Biochemist: The target is twitching motility protein PilT from Hyphomicrobiales: MNLLLDTHVAIWAISSPEMLSSKIKAILRDPANQTYVSTASIWEISIKFMVGRDKAMPFSGYEAIRHFTNAGSRILDITAEHAAATEKVVTAHADPFDRLLIAQAITEPLALVTRDRNVAAYSPTFITW

The starting nanobody is: QVQLVESGGGLVQPRGSLRLSCAASGFTDLIVRTSWYRQAPGKEREMVSTIFTSGGITNYSDSVKGRFTISRDNAKNTVYLHMNSLKPEDTAVYYCNAVYGLREPWGQGTQVTVSS

Structure prediction before any mutation:
């Protein structure tokens, strides 16, 4: 399967794997699966690093790119089609980063991996725990 | 693979000090986070302190804040836990853990005993 990690899952996979269930860790470790991390997530990490208080983000966006690629994830660029597809994501509560991730996952397609059950409800192929 | 070897444990008096070492070997450049955990008899393993490779960002459990300091020597690929003002409740096996990607190697542990 081709998996898109949401920002929290991506951060946990490289820095705090104890936050992931054993089921999710097994899915992410399976060599039959390819993980992707969006440039939207890197942007979110960079914002949190720049604005961060009390060590909320322990690495920069530049370091995050290095950690994600060292872990075997591919970086998924945002295309014009991805940006436009956000208009198809109907929600009252999704932040701009989540809306873009959902749009990318639907467009490629990718199975989005998230702990947010409201986000996972957008597609039966999305993975949550 | 990354291998971790802890050292520096022993018997110490209350209010004493001890320095634990966690020497890393193998693909050490890939390490994102190194942590100390401890497990006292009959208790679950608990996080003590964490250090991130970049920026030197550190975290401590509430039970050790102000008494313990985590540090890293990049030249030696070694992470230290400096333990001060030791108490009998600090008695445990201390384990080093590293994270690189989805891998979470553990060391063998080193015993710390604070006499009561």
């Amino acid at each position: 399967m081709n998996l898109l990690l949401d920002t929290h899952v991506a951060i946990w996979a490289i820095s705090s794997p104890e936050m992931l269930s054993s089921k999710i860790k097994a899915i992410l470790r399976d060599p039959a699966n390819q993980t992707y991390v969006s440039t939207a997530s890197i942007w979110e990490i960079s914002i949190k690093f720049m604005v961060g208080r009390d060590k909320a983000m322990p690495f920069s966006g530049y370091e995050a790119i290095r950690h994600f690629t060292n872990a075997g994830s591919r970086i998924l660029d945002i295309t014009a089609e991805h940006a436009a597809a956000t208009e198809k994501v109907v929600t009252a509560h999704a932040d701009p980063f989540d809306r873009l991730l959902i749009a990318q996952a639907i467009t490629e397609p990718l199975a989005l991996v998230t702990r947010d059950r409201n986000v996972a409800a957008y597609s039966p192929t999305f993975i949550t725990w | 693979q990354v291998q971790l070897v802890e050292s520096g444990g022993g018997l110490v008096q209350p209010r004493g000090s001890l320095r634990l070492s966690c020497a890393a070997s193998g693909f050490t450049d890939l390490i994102v986070r190194t942590s100390w955990y401890r497990q006292a008899p009959g208790k679950e393993r608990e996080m003590v302190s964490t250090i991130f490779t970049s920026g030197g960002i550190t975290n401590y459990s509430d039970s050790v804040k102000g008494r313990f300091t985590i540090s890293r020597d990049n030249a030696k690929n070694t992470v230290y836990l400096h333990m001060n003002s030791l108490k009998p409740e600090d008695t445990a096996v201390y384990y080093c853990n590293a994270v690189y990607g989805l891998r979470e190697p553990w060391g063998q542990g080193t015993q710390v005993t604070v006499s009561s």

Structural biologist: Every structure and outcome here is computed, with no experimental confirmation.

Biochemist: Numbering each chain sequentially, the first trial changes binder Arg33 to Ser in CDR1. The arginine hydrogen-bonds to the target's Ser15 backbone and forms a salt bridge with its Glu18. Should this count as a gain in binding?

Structural biologist: No, it is predicted to lose binding heavily. No reliable pose emerges, probably because serine lacks both the reach and the charge for those interactions.

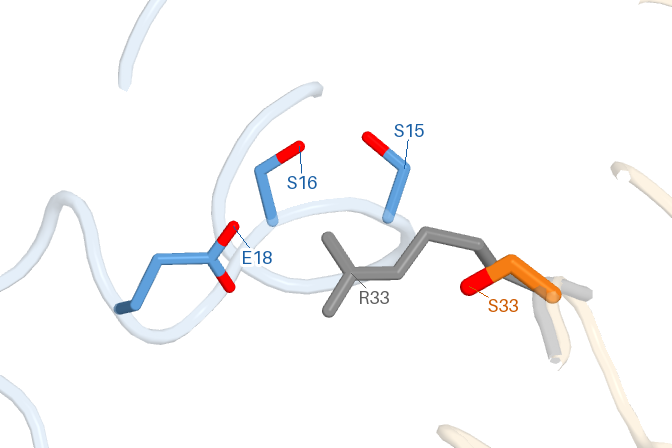
Arg33 to Ser, overlaid on the earlier pose, with the old side chain gray, the new one orange and target Ser15, Ser16 and Glu18 blue. Dashes in these pictures mark polar contacts in a single prediction; the text counts only contacts that most of the models share.

Biochemist: Next come Arg33 to Tyr and Leu102 to Ile. The CDR3 leucine rests against target Ala13, Leu28 and Arg29, its backbone hydrogen-bonding to the last. Is this variant predicted to bind more strongly?

Structural biologist: No, its modelled binding is far weaker, and its placement uncertain. Losing the arginine could explain that alone, so isoleucine's effect is unknown.

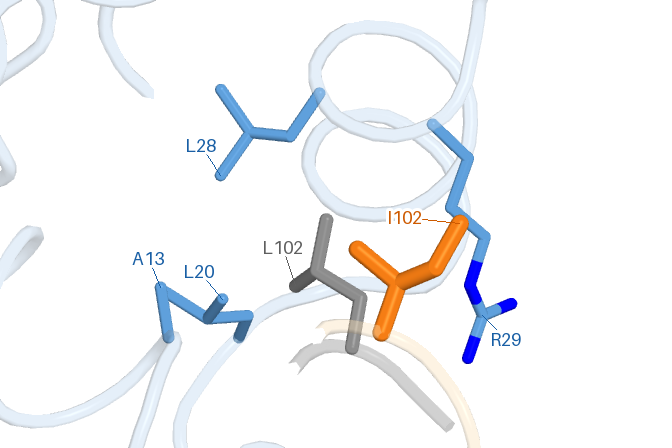
Leu102 to Ile, overlaid on the earlier pose, near target Ala13, Leu28 and Arg29.

Biochemist: Suppose we change binder Glu104 to Phe. The glutamate touches target Pro17 and pairs with Lys25, but lies near the like-charged Glu18. What would happen?

Structural biologist: Predicted binding weakens. Phenylalanine keeps the Pro17 contact, and binder Asp29 gains a backbone hydrogen bond to target Arg66. The lost salt bridge apparently outweighs any relief from repulsion.

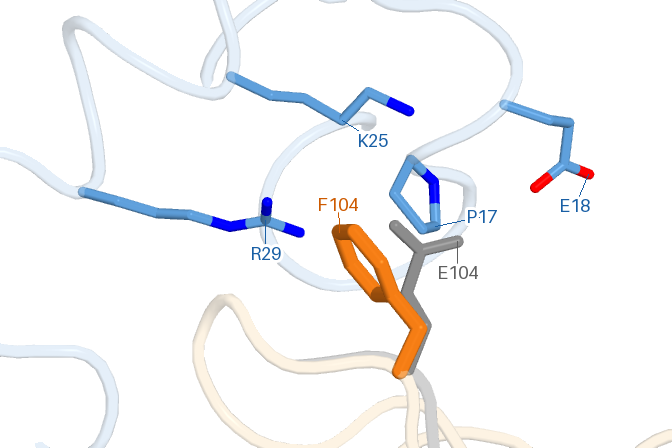
Glu104 to Phe beside target Pro17, Glu18, Lys25 and Arg29.

Biochemist: Is Leu30 to Arg with Arg33 to Asn a gain? Binder Leu30 lies against target Asn70.

Structural biologist: No, a large loss is predicted, with no dependable pose. An arginine nearby seemingly cannot stand in for binder Arg33. The starting design remains the incumbent.

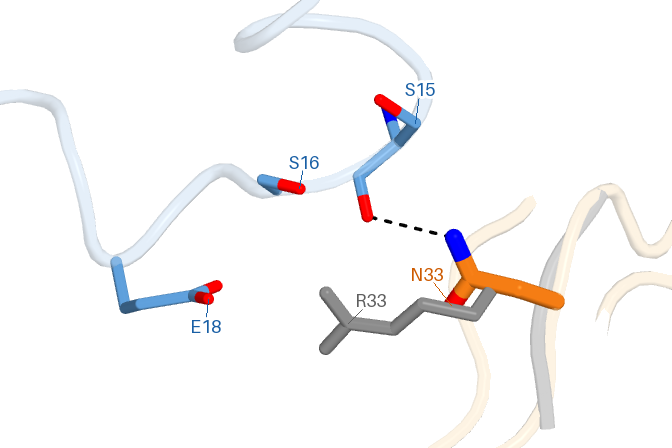
Arg33 to Asn beside target Ser15, Ser16 and Glu18.

Biochemist: Back at the leucine touching target Ala13, Leu28 and Arg29, does Leu102 to Trp strengthen predicted binding?

Structural biologist: Yes, it is computed to bind more strongly and becomes the incumbent. Tryptophan additionally reaches target Leu5, Ile14 and Ala71, and hydrogen-bonds to the backbones of Leu28 and Ala71. Its broad ring probably fills this largely hydrophobic pocket better.

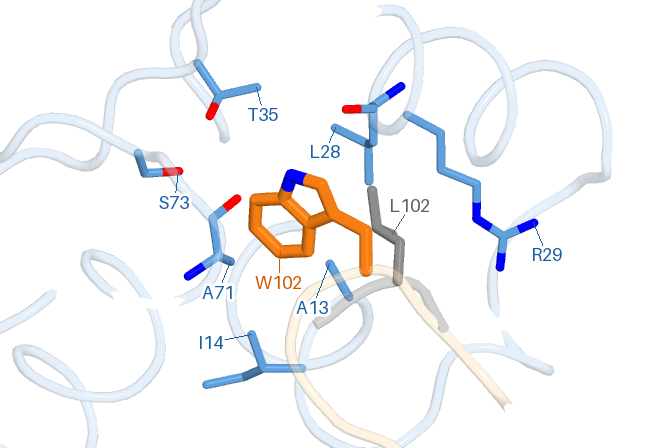
Leu102 to Trp among target Ala13, Ile14, Leu28, Arg29 and Ala71.

Biochemist: Suppose we introduce Val32 to Ile and Ile57 to Ser. The valine now touches target Phe59 and His67, while Ile57, in CDR2, meets target Lys55 and Pro58. What follows?

Structural biologist: Little change is expected, so the incumbent stays. Ile32 contacts target Ile14 and His67, while Ser57 only grazes Pro58. Both replacements may be tolerated, or their effects may cancel.

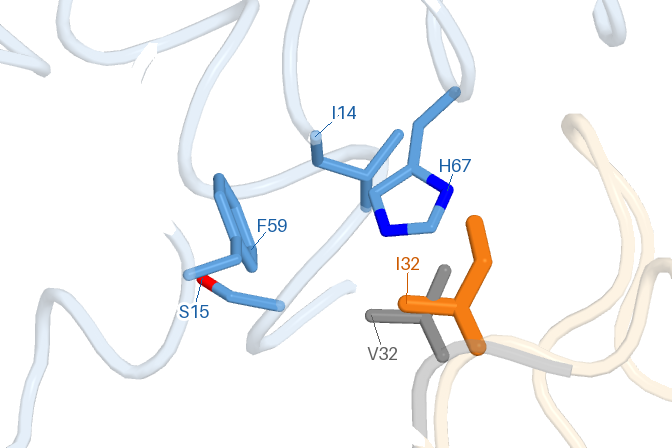
Val32 to Ile beside target Ile14, Ser15, Phe59 and His67.

Biochemist: Binder Ser54 hydrogen-bonds to target Glu63, and binder Gly101 skims target Ala13, Ile14 and Ala71. Should Ser54 to Gly with Gly101 to Tyr be considered a gain?

Structural biologist: No, predicted binding falls sharply. Tyrosine settles against Ala71, but the Glu63 bond disappears and binder Trp102 loses target Leu5. Binder Phe52 and Val99 also shed contacts. The missing hydroxyl, crowding beside the tryptophan, or both could be responsible.

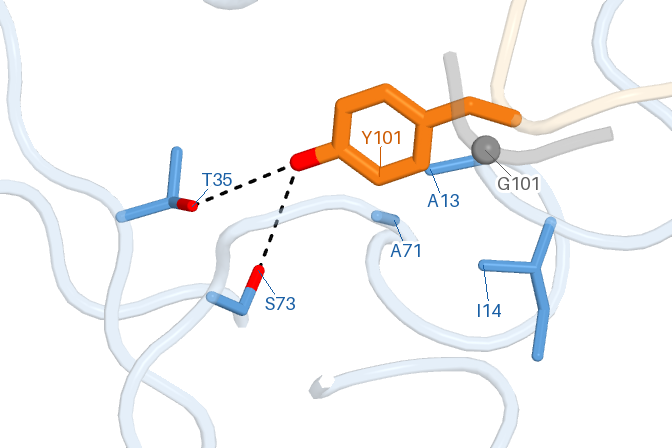
Gly101 to Tyr near target Ala13, Ile14 and Ala71.

Biochemist: Take Leu30 to Lys with Val32 to Thr. The leucine touches target Asn70, the valine target Phe59 and His67. Is stronger binding predicted?

Structural biologist: Yes, modelled binding is stronger, and both replacements join the incumbent. Lys30 still touches Asn70. Thr32 keeps valine's partners, contacts target Ile14 and hydrogen-bonds to its backbone, while binder Ser54 gains a bond to His67. Threonine's hydroxyl plausibly helps, but neither replacement is tested alone.

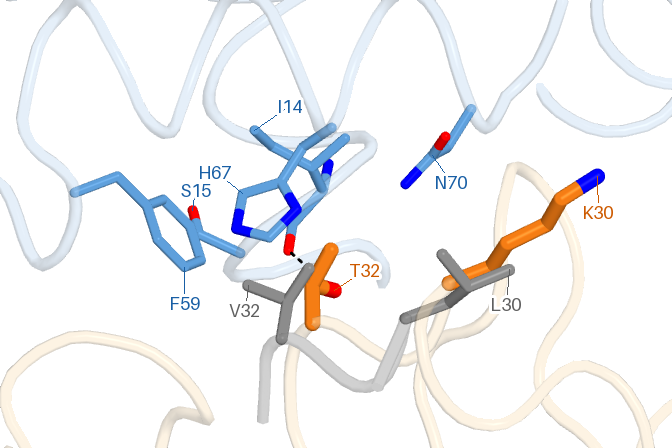
Val32 to Thr and Leu30 to Lys with target Ile14, Phe59, His67 and Asn70.

Biochemist: What would Thr32 to Ser do, given that threonine's contacts with target Ile14, Phe59 and His67?

Structural biologist: Probably very little to computed binding, so threonine stays. Serine keeps those partners and the backbone hydrogen bond, suggesting the methyl group is dispensable.

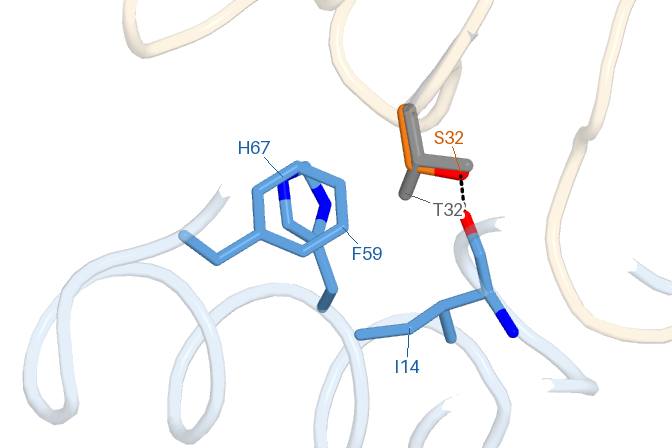
Thr32 to Ser beside target Ile14, Phe59 and His67.

Biochemist: The incumbent's Trp102 nestles among target Leu5, Ala13, Leu28, Arg29, Thr35 and Ala71. Does Trp102 to Leu gain binding?

Structural biologist: No, it brings a large predicted loss. Leucine retains Ala13, Leu28 and Arg29 but misses the rest, and cannot make the ring's hydrogen bonds. It probably underfills the pocket.

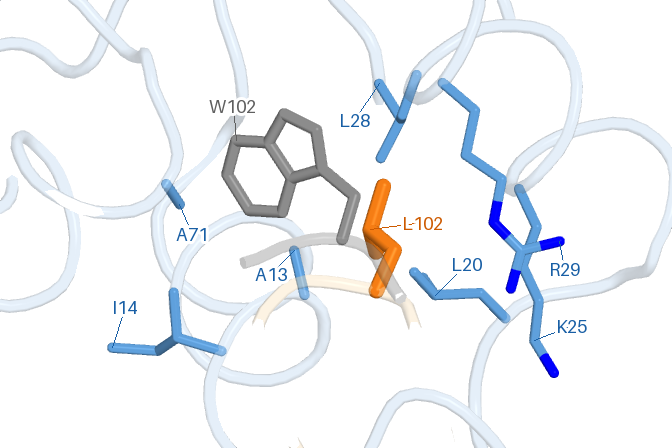
Trp102 to Leu among target Ala13, Leu28, Arg29 and Ala71.

Biochemist: At the same pocket, consider Trp102 to Phe with Arg103 to Gln. Binder Arg103 touches target Arg29, bringing positive charges together. Is this predicted to bind more strongly?

Structural biologist: No, the prediction is comparable, and the incumbent stays. Phenylalanine contacts target Ala13, Leu28, Thr35 and Ala71 without side-chain hydrogen bonds, and glutamine still touches Arg29. An aromatic ring may suffice, though removing the repulsion could mask a cost.

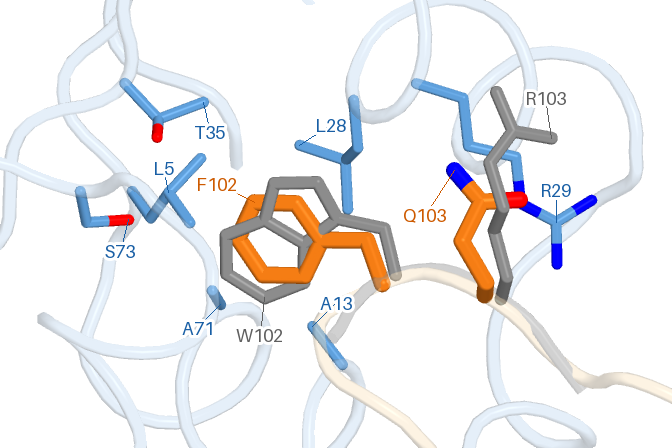
Trp102 to Phe and Arg103 to Gln with target Ala13, Leu28, Arg29, Thr35 and Ala71.

Biochemist: Suppose the replacement in that pocket is Trp102 to Val. What happens?

Structural biologist: Binding is expected to weaken greatly. Like leucine, valine touches only target Ala13, Leu28 and Arg29. Its backbone bond to Arg29 survives, but apparently cannot compensate for the missing ring.

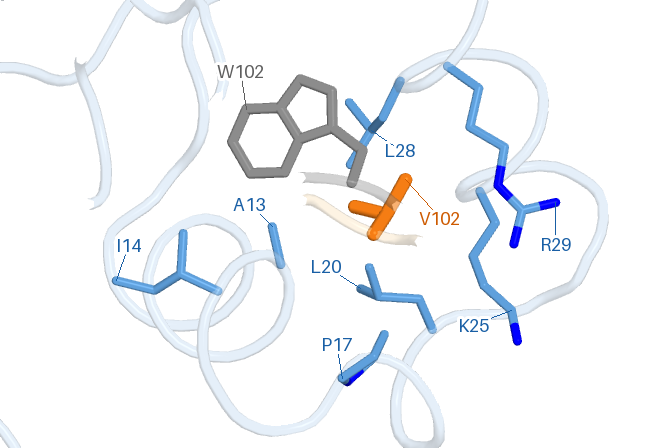
Trp102 to Val near target Ala13, Leu28 and Arg29.

Biochemist: Is Arg33 to Thr with Thr58 to Gly a gain? The arginine still holds target Ser15 and Glu18, while binder Thr58 has no consistent partner.

Structural biologist: No, the predicted loss is large, with no trustworthy pose. That fits the other trials removing Arg33, although the glycine may contribute.

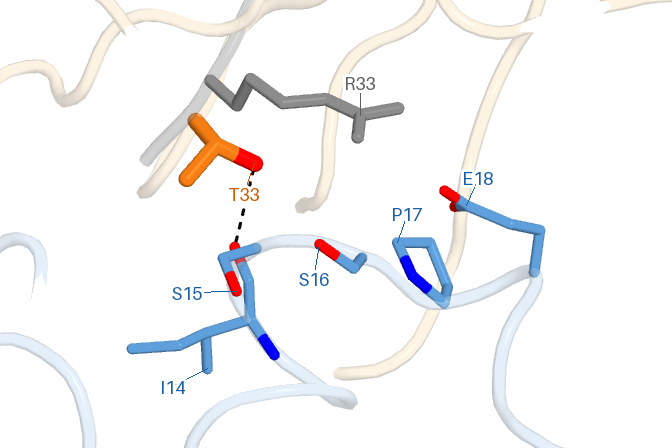
Arg33 to Thr near target Ser15, Pro17 and Glu18.

Biochemist: Binder Glu104 now forms salt bridges with target Lys25 and Arg29 while touching Pro17. Is Glu104 to Lys predicted to bind more strongly?

Structural biologist: No, modelled binding is much weaker, and the pose uncertain. Lysine presumably turns attraction to those positive residues into repulsion, which would explain why it fares worse than neutral phenylalanine does earlier.

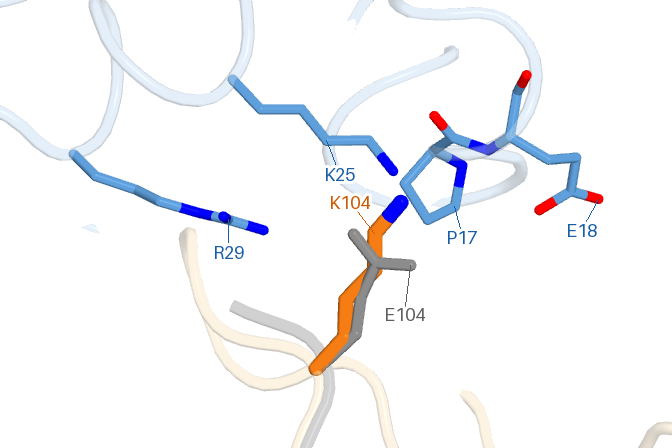
Glu104 to Lys, overlaid on the earlier pose, near target Pro17, Lys25 and Arg29.

Biochemist: Suppose we change Thr32 to Lys, where threonine bonds to the target's Ile14 backbone beside Phe59 and His67. What would happen?

Structural biologist: Predicted binding drops steeply, and no convincing pose remains. Lysine is probably too long and too charged for a site accepting valine, isoleucine, threonine and serine.

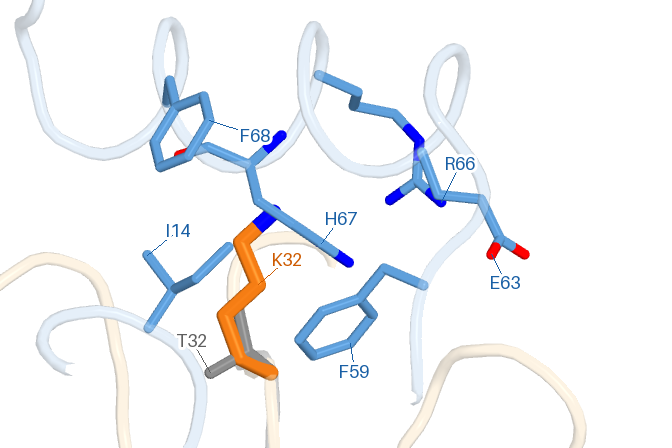
Thr32 to Lys, overlaid on the earlier pose, near target Ile14, Phe59 and His67.

Biochemist: Which design is best overall?

Structural biologist: The incumbent carrying Leu30 to Lys, Val32 to Thr and Leu102 to Trp, with a confidently modelled interface and far better predicted binding than the start: QVQLVESGGGLVQPRGSLRLSCAASGFTDKITRTSWYRQAPGKEREMVSTIFTSGGITNYSDSVKGRFTISRDNAKNTVYLHMNSLKPEDTAVYYCNAVYGWREPWGQGTQVTVSS

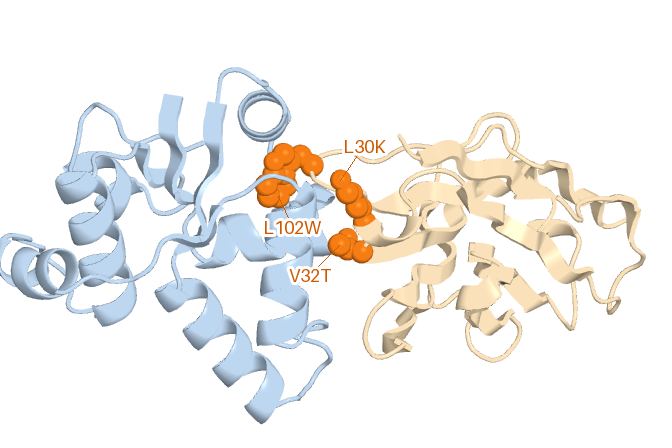
The final complex, with the target pale blue, the binder pale orange and the changed side chains as orange spheres.

Biochemist: What does this target want from a binder?

Structural biologist: The predictions favor a large aromatic at binder position 102, with tryptophan best supported, filling the pocket around target Ala13, Leu28 and Ala71. They also favor complementary charges: binder Arg33 facing target Glu18, and binder Glu104 facing target Lys25 and Arg29. Binder position 32 suits a small hydroxyl side chain that can bond to the target's Ile14 backbone, though that preference appears only alongside binder Lys30.

The predictions argue against replacing Arg33, removing the negative charge at 104, placing leucine or valine at 102, putting lysine at 32, or combining glycine at 54 with tyrosine at 101.